The target is a non-specific serine/threonine protein kinase from sunflower (Helianthus annuus), possibly one domain of the full protein.

Target sequence: MEECDDLKIPLEDVILATNNFALNKRVGWGGFGTVYIGELSRPEGLITVACKRLDPKFGQGDVEFQNEIRILSKYKHENLVTLLHFCIEGDERILVYEYAARGSLDCYLSYPSLTWTQRLKICVGVAHALNYLHDPKDAQHRIIHPDIKSSNILLDEEWNAKVSDFGLSRDSGADLS

Starting minibinder sequence: DRAEFLRRQARRSREVAPEGVDPEIERAFYREYGGASPAAFVAVIRLLLELGAPDPELVRQQREAAR

Here is the predicted structure of the unmutated complex.
């Protein structure tokens, strides 16, 4: 079975993409760790990526890391973030996403240029993603994202919503004990 | 009730965007929202409330600064 192996990437490639985690490549950080912008080389050219480098001292990082990979490897939708690769090497846990050029929605809540029509369109996109994840075809394993909020919604250049941060998501039929 | 919630949001939309909403987008929202599971329903409500309650003082300040 090669499903997850297609996404695995060597640490060396992430180091190259981020110029060894250069400070000028940092675009976000928090208790989870740091996000770096990078350029990943492909046969069709360079692709801009976001590399989420988890802090090994942060709580249940391995559980959240594995859950993110499991969910985003299985569920693909235009309104979900796209996981391109992941890296597991030594203590490094890195998720590599397609870059969402406008960042997170919470930065735009007070912007007049984000019109009510656009705000409603973003909600349509989020509803699309959630309806896809809650598809009753496997009701015992529907994916519940526990924390939908503006900081967990990313935006591409066209203002399309991308639901993110699935580390704490759960199947609806899964035992949470 | 979903219909009552949508009526309240239409009133807020007129307060924030008096020229109205693109009808195609409004229809798409009704379609997706009306078919949402209970969990998706709650999540979308919370997000829409966050998006539809801009800080009026900040909006006023931004308009004055852009004079």
């Amino acid at each position: 079975m090669e499903e997850c192996d297609d996404l695995k990437i060597p640490l060396e490639d992430v180091i190259l993409a981020t110029n060894n985690f250069a400070l000028n490549k940092r675009v976000g950080w928090g208790g989870f760790g740091t996000v770096y912008i990078g350029e990943l080389s492909r046969p069709e050219g360079l692709i801009t990526v976001a590399c989420k480098r988890l802090d090994p001292k942060f709580g249940q990082g391995d559980v959240e890391f594995q859950n993110e990979i499991r969910i985003l490897s299985k569920y693909k939708h235009e309104n979900l973030v796209t996981l391109l690769h992941f890296c597991i090497e030594g203590d490094e846990r890195i998720l590599v996403y397609e870059y969402a050029a406008r960042g997170s929605l919470d930065c735009y809540l007070s912007y007049p240029s984000l019109t009510w029509t656009q705000r409603l369109k973003i909600c349509v996109g989020v509803a699309h993603a959630l309806n896809y994840l809650h598809d009753p075809k496997d009701a015992q394993h529907r994916i519940i994202h526990p924390d939908i909020k503006s900081s967990n919604i990313l935006l591409d250049e066209e203002w399309n919503a991308k639901v993110s941060d699935f580390g704490l998501s759960r199947d609806s039929g899964a035992d949470l004990s | 009730d979903r219909a009552e919630f949508l009526r309240r949001q239409a009133r807020r939309s007129r307060e924030v965007a008096p020229e109205g909403v693109d009808p195609e987008i409004e229809r798409a929202f009704y379609r997706e929202y009306g078919g949402a599971s209970p969990a998706a329903f709650v999540a979308v409500i919370r997000l829409l409330l966050e998006l539809g309650a801009p800080d009026p003082e900040l909006v006023r300040q931004q308009r004055e600064a852009a004079r």

All structures and binding effects described here come from computation, not from experiment.

## Candidate 1: E50I

Binder E50, in helix 3, lies against target L109 and S150 and hydrogen-bonds to both the side chain and backbone of S150. With isoleucine in its place, the candidate ranks worse, and the starting design remains the running best.

The mutant cannot be placed reliably on the target, so there are no new contacts to read. A branched, purely hydrophobic side chain may be a poor match for the polar groups of this target loop.

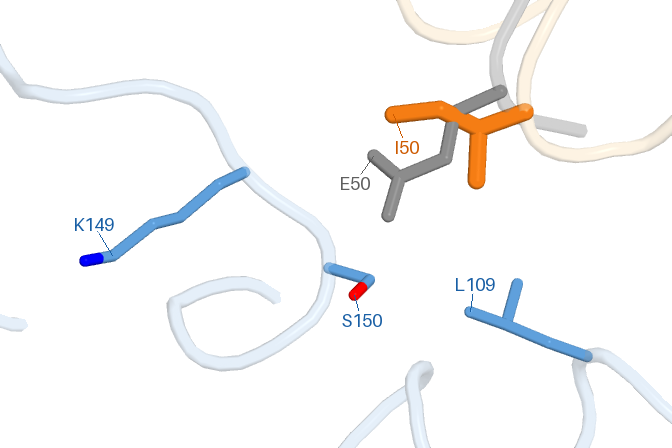
E50I near target L109, K149 and S150, with the old side chain in gray, the new one in orange and target residues in blue. Each close-up shows one of several predicted models, with close polar atoms joined by dashes; only those that persist from model to model count as bonds in the text.

## Candidate 2: G35R

Binder G35, in helix 2, has no side chain and only grazes target N131. Arginine here makes predicted binding much stronger, and G35R enters the running best.

R35 packs against N131, while binder F29 loses its contact with target C123. The long side chain probably covers surface that glycine leaves bare, and arginine also favors a helix more than glycine does. The small change in contacts does not by itself explain so large a gain.

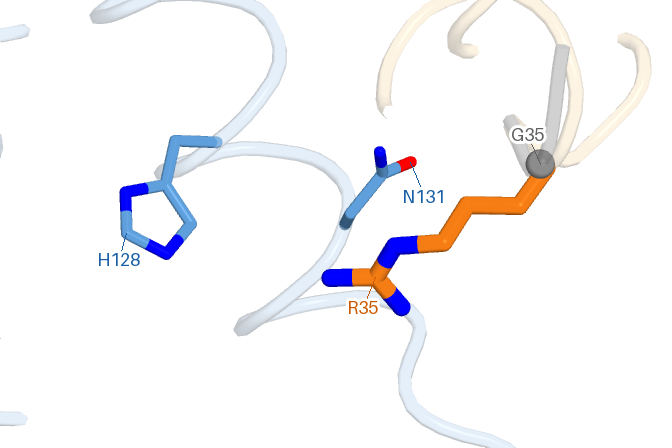
G35R beside target H128 and N131.

## Candidate 3: Y33L

Binder Y33, also in helix 2, rests on target C123 and A127. The leucine variant ranks better and becomes the running best.

L33 only brushes A127, but binder F29 regains its contact with C123. One possible reason for the gain is that tyrosine's hydroxyl is poorly accommodated beside this nonpolar patch, a cost that leucine avoids.

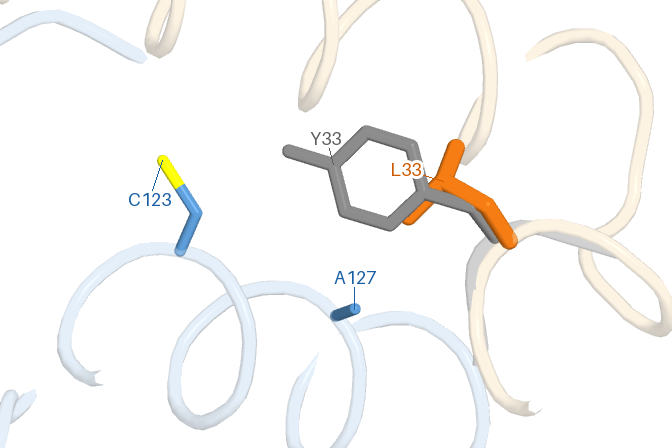
Y33L beside target C123 and A127.

## Candidate 4: A39E

Binder A39 contacts target L176 from helix 3. Changing it to glutamate leaves predicted binding about the same, and the running best keeps alanine.

E39 forms a salt bridge with target R142 and packs against I144. Elsewhere, binder V16 and A17 reach target W116, and binder Q62 leaves target P112. The charge pair brings no clear net gain, perhaps because both partners must give up favorable interactions with water to form it.

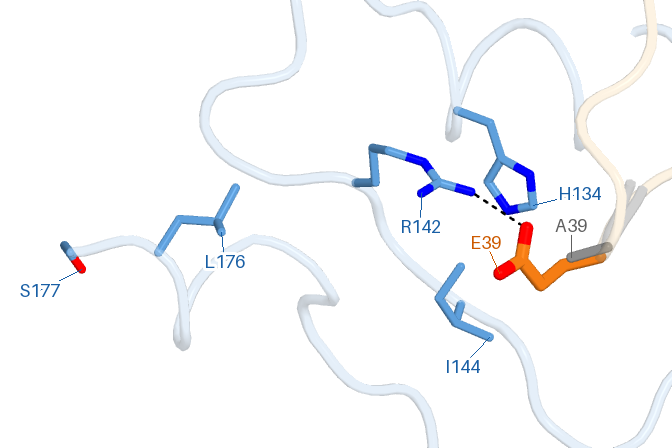
A39E among target H134, R142, I144 and L176.

## Candidate 5: A53E

Binder A53 sits in the loop after helix 3, against target W116. With glutamate there, the ranking is essentially unchanged, so the mutation is set aside.

E53 makes only glancing contact with target W116 and R119, with no salt bridge to the arginine. The weakened contact may be offset by new ones, including binder V16 with target W116 and binder V44 with target V126.

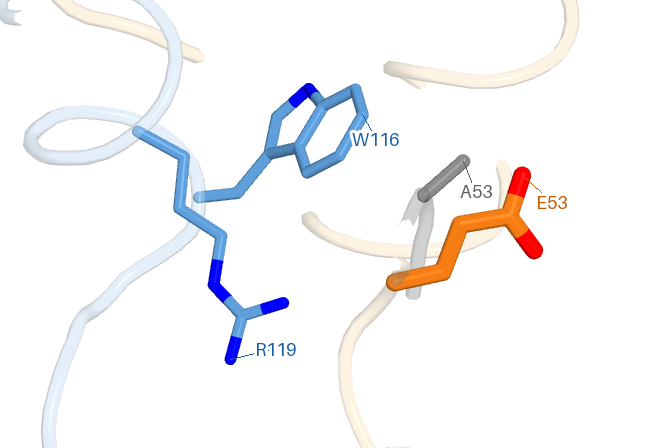
A53E next to target W116 and R119.

## Candidate 6: L33F

Binder L33 has just a light contact with target A127. Phenylalanine is expected neither to help nor to hurt, and leucine stays.

F33 spreads over target C123, V124 and A127, but binder A28 loses V124 and binder F29 loses C123. The ring seems largely to take over surface that its neighbors already covered. Since phenylalanine matches leucine, which outranks tyrosine, the hydroxyl looks a likelier drawback of Y33 than the ring.

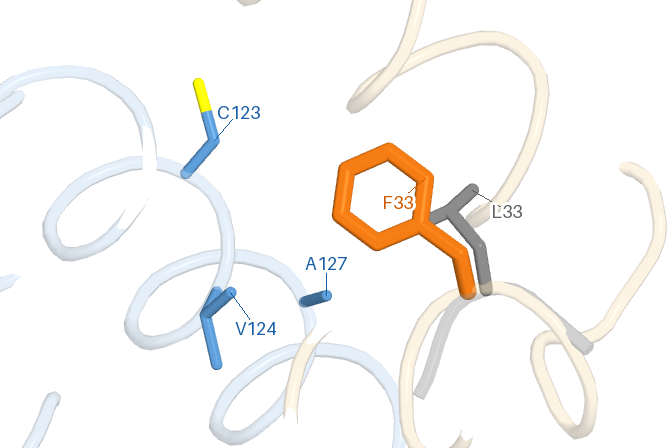
L33F against target C123, V124 and A127.

## Candidate 7: A39E/Q62M

Binder A39 touches target L176, and binder Q62, in helix 4, touches target P112. Predicted binding is stronger with the pair, and both mutations pass into the running best.

E39 again forms a salt bridge with target R142, while M62 has no lasting contact with the target. The backbone of binder G20 gains a hydrogen bond to target T117, and binder V21 and L48 pick up target W116 and L120, respectively. Binder S13 loses its hydrogen bond to W116, and binder R35 leaves target N131.

A39E alone is neutral, so Q62M appears to contribute, perhaps by changing how the binder settles. Without a test of Q62M alone, its own effect cannot be separated from that of the combination.

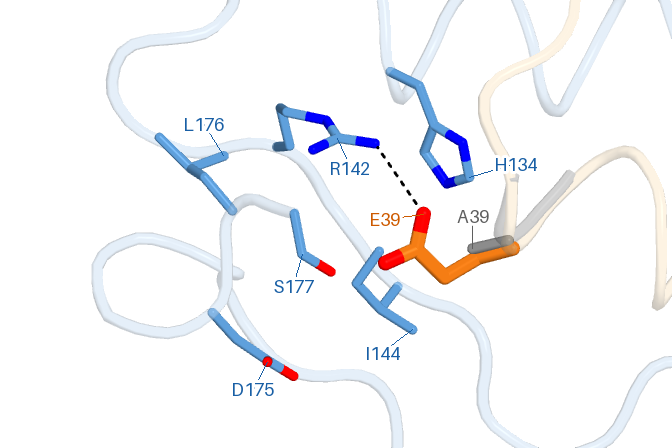
A39E near target H134, R142, I144 and L176.

## Candidate 8: E50R/A53I

Binder E50 hydrogen-bonds to target S150, and binder A53 lies on target W116. The double mutant ranks level with the running best and is not carried forward.

R50 packs against target L109 without the hydrogen bonds to S150, and I53 keeps the contact with W116. Those bonds therefore seem dispensable, unless A53I compensates for their loss. Glutamate and arginine carry opposite charges, but both are long and flexible with a polar tip, which may be what sets them apart from isoleucine at position 50.

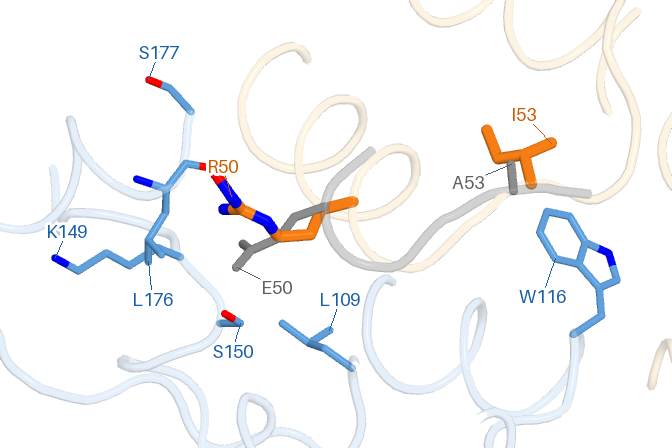
E50R/A53I with target L109, W116, K149 and S150.

## Candidate 9: L47V

From helix 3, binder L47 reaches target C123, V126, I148, K149 and S150. Shortening it to valine has little effect on predicted binding, and the running best retains leucine.

V47 packs only against target I153. Binder V44 now reaches target V126 and binder L51 reaches target L109, so neighboring hydrophobic residues may make up some of the loss.

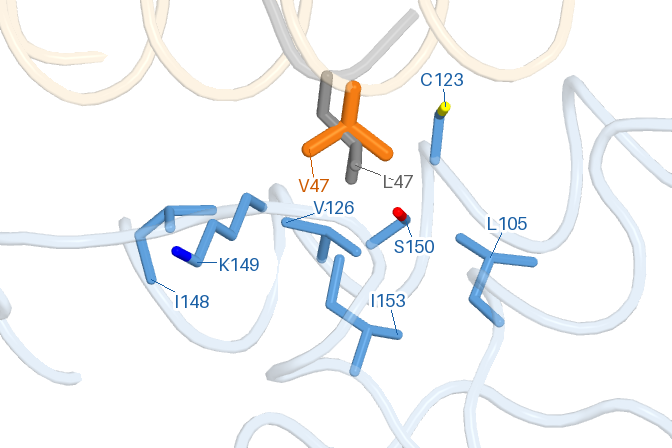
L47V among target C123, V126, I148, K149, S150 and I153.

## Candidate 10: A36H

Binder A36, in the loop between helices 2 and 3, is only just in contact with target N131. Histidine here is expected to hurt, and the mutation is dropped.

H36 packs against target A127, L130 and N131 and hydrogen-bonds to the backbone of A127. However, hydrogen bonds disappear between binder E32 and target N131, binder S37 and target H134, and the binder D22 backbone and target T117. The ring probably wedges into a tight space and displaces its neighbors, costing more than it adds.

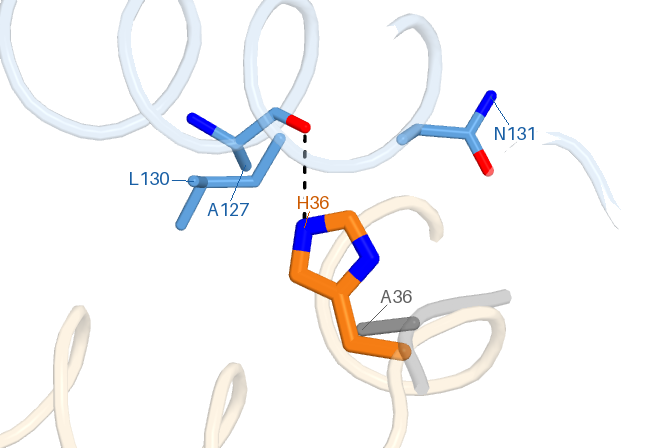
A36H against target A127, L130 and N131.

## Candidate 11: E19D

Binder E19 lies in the loop after helix 1 and makes no consistent contact with the target. The candidate with the shorter aspartate ranks better, becoming the running best.

D19 itself merely skims target T115. Binder S13 recovers its hydrogen bond to target W116, binder A17 packs against the same tryptophan, and binder V44 meets target C123. Meanwhile, binder G20 and V21 release target T117 and W116. With the charge unchanged, the benefit is probably indirect, through a loop shape that fits better around W116.

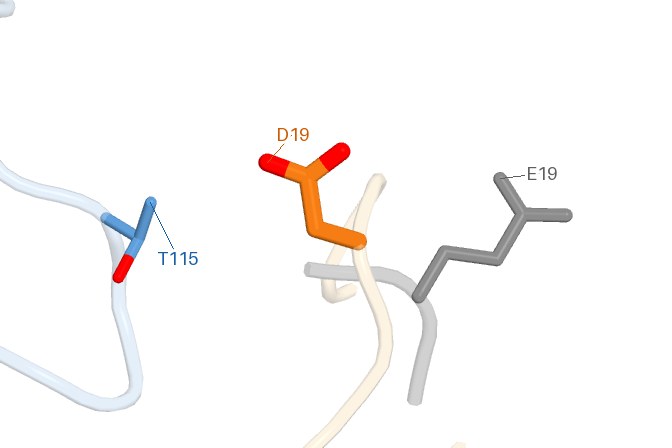
E19D near target T115, with the old binder superimposed on the new pose.

## Candidate 12: E32A/V44T

Binder E32, in helix 2, packs against target H128 and hydrogen-bonds to N131 through both side chain and backbone. Binder V44, in helix 3, covers target C123, V126 and A127. Together the mutations make no clear difference to predicted binding, and neither is kept.

A32 preserves the backbone hydrogen bond to N131, and T44, similar to valine in shape, still contacts C123. Binder V21 also returns to target W116. The glutamate side chain appears not to be essential, although the two mutations' effects cannot be separated here.

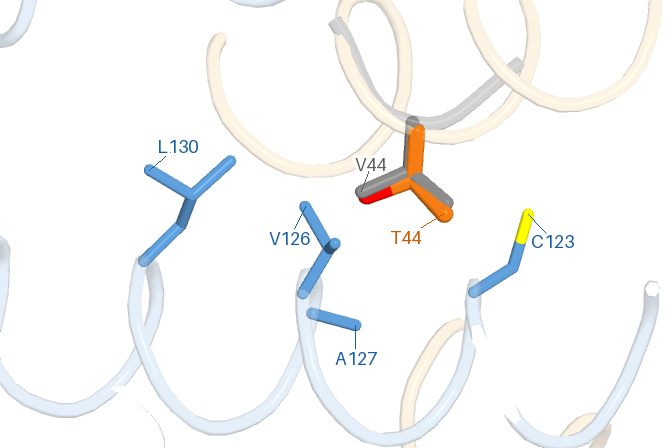
V44T beside target C123, V126, A127 and L130.

## Candidate 13: E32M

This candidate changes only binder E32, which touches target H128 and hydrogen-bonds to N131. Predicted binding is weaker with methionine, so glutamate remains.

M32 packs against target A127 and H128, but both hydrogen bonds to N131 are gone. Binder S13 and A17 also lose target W116, and binder A28 loses target V124. Because alanine keeps the backbone bond, the likely trouble is that a longer nonpolar side chain shifts helix 2 away from N131.

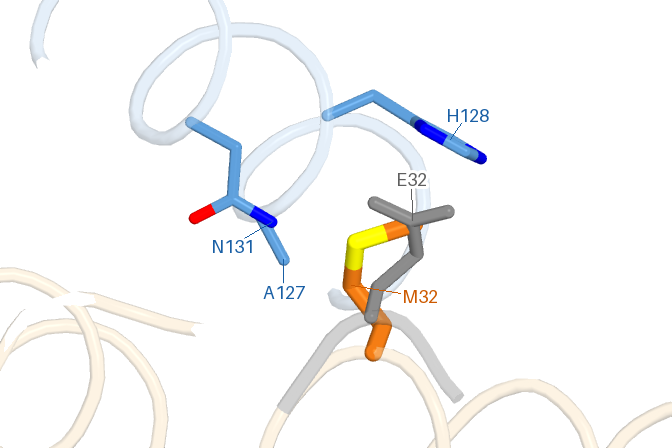
E32M near target A127, H128 and N131.

## Candidate 14: E32W

Here tryptophan replaces binder E32, the partner of target H128 and N131. The candidate ranks worse, leaving the running best as it is.

W32 retains contact with H128 but makes neither hydrogen bond to N131. Among the residues tried at this position, glutamate and alanine keep the backbone bond, whereas methionine and tryptophan lose it and rank lower. That pattern suggests hydrophobic bulk interferes with a useful close approach to N131.

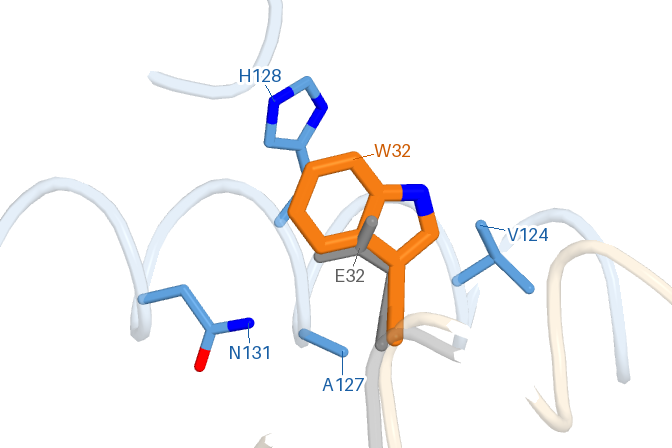
E32W among target V124, A127, H128 and N131.

## Candidate 15: L47V

L47V is tried again, now with E19D present and binder L47 touching target C123, V126, K149, S150 and I153. The ranking holds roughly steady, and leucine is kept.

As before, V47 contacts only I153, but this time no other binder residue gains a contact. The contacts do not explain why so much packing can be lost at so little predicted cost.

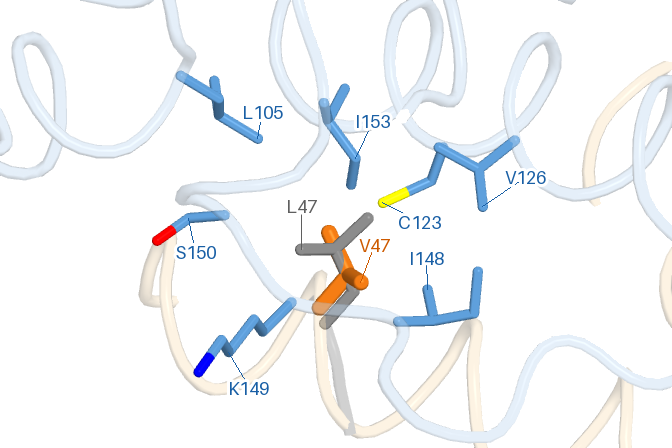
L47V with target C123, V126, K149, S150 and I153.

## The final design

The overall best is candidate 11, which carries E19D/Y33L/G35R/A39E/Q62M. It ranks far better than the starting design, and its interface is predicted with confidence.

Final sequence: DRAEFLRRQARRSREVAPDGVDPEIERAFYRELGRASPEAFVAVIRLLLELGAPDPELVRQMREAAR

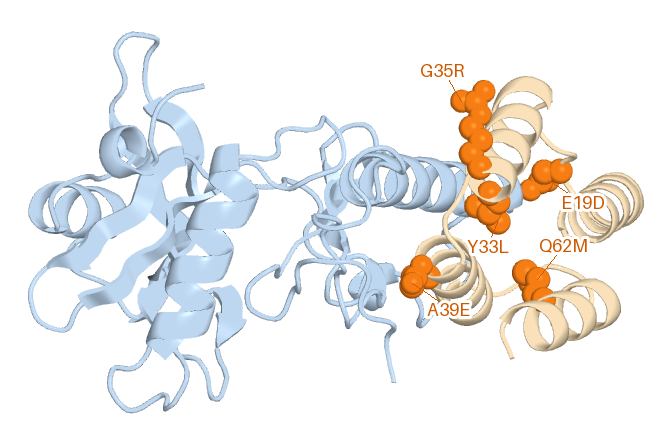
The whole final complex, with the target in pale blue, the binder in pale orange and the side chains that differ from the start as orange spheres.

## What this target wants from a binder

The predictions favor a hydrophobic face on binder helices 2 and 3. I25, A28, F29, A40, V44, L47, L48 and L51 cover the target helix from R119 to L130, although valine is tolerated at 47 and threonine at 44, the latter alongside E32A. Target W116 is surrounded by binder A17, L48, A53 and P54, with a hydrogen bond from S13. Polar contacts border this core: binder E32 with target N131, S37 with H134, E50 with S150, and the backbones of D22 with T117 and of L51 and G52 with R119.

The largest predicted gain comes from arginine in place of glycine at binder position 35, even though its contact with N131 does not persist in the final model. The predictions also favor leucine or phenylalanine over tyrosine at 33, aspartate over glutamate at 19, and E39 together with M62. Position 50 seems to suit a long, polar-tipped side chain, position 36 a small one, and position 32 one that leaves the backbone bond to N131 intact.

They disfavor isoleucine at 50, histidine at 36, and methionine or tryptophan at 32. Near target N131 especially, added packing is not expected to pay if it breaks the hydrogen bonds already there.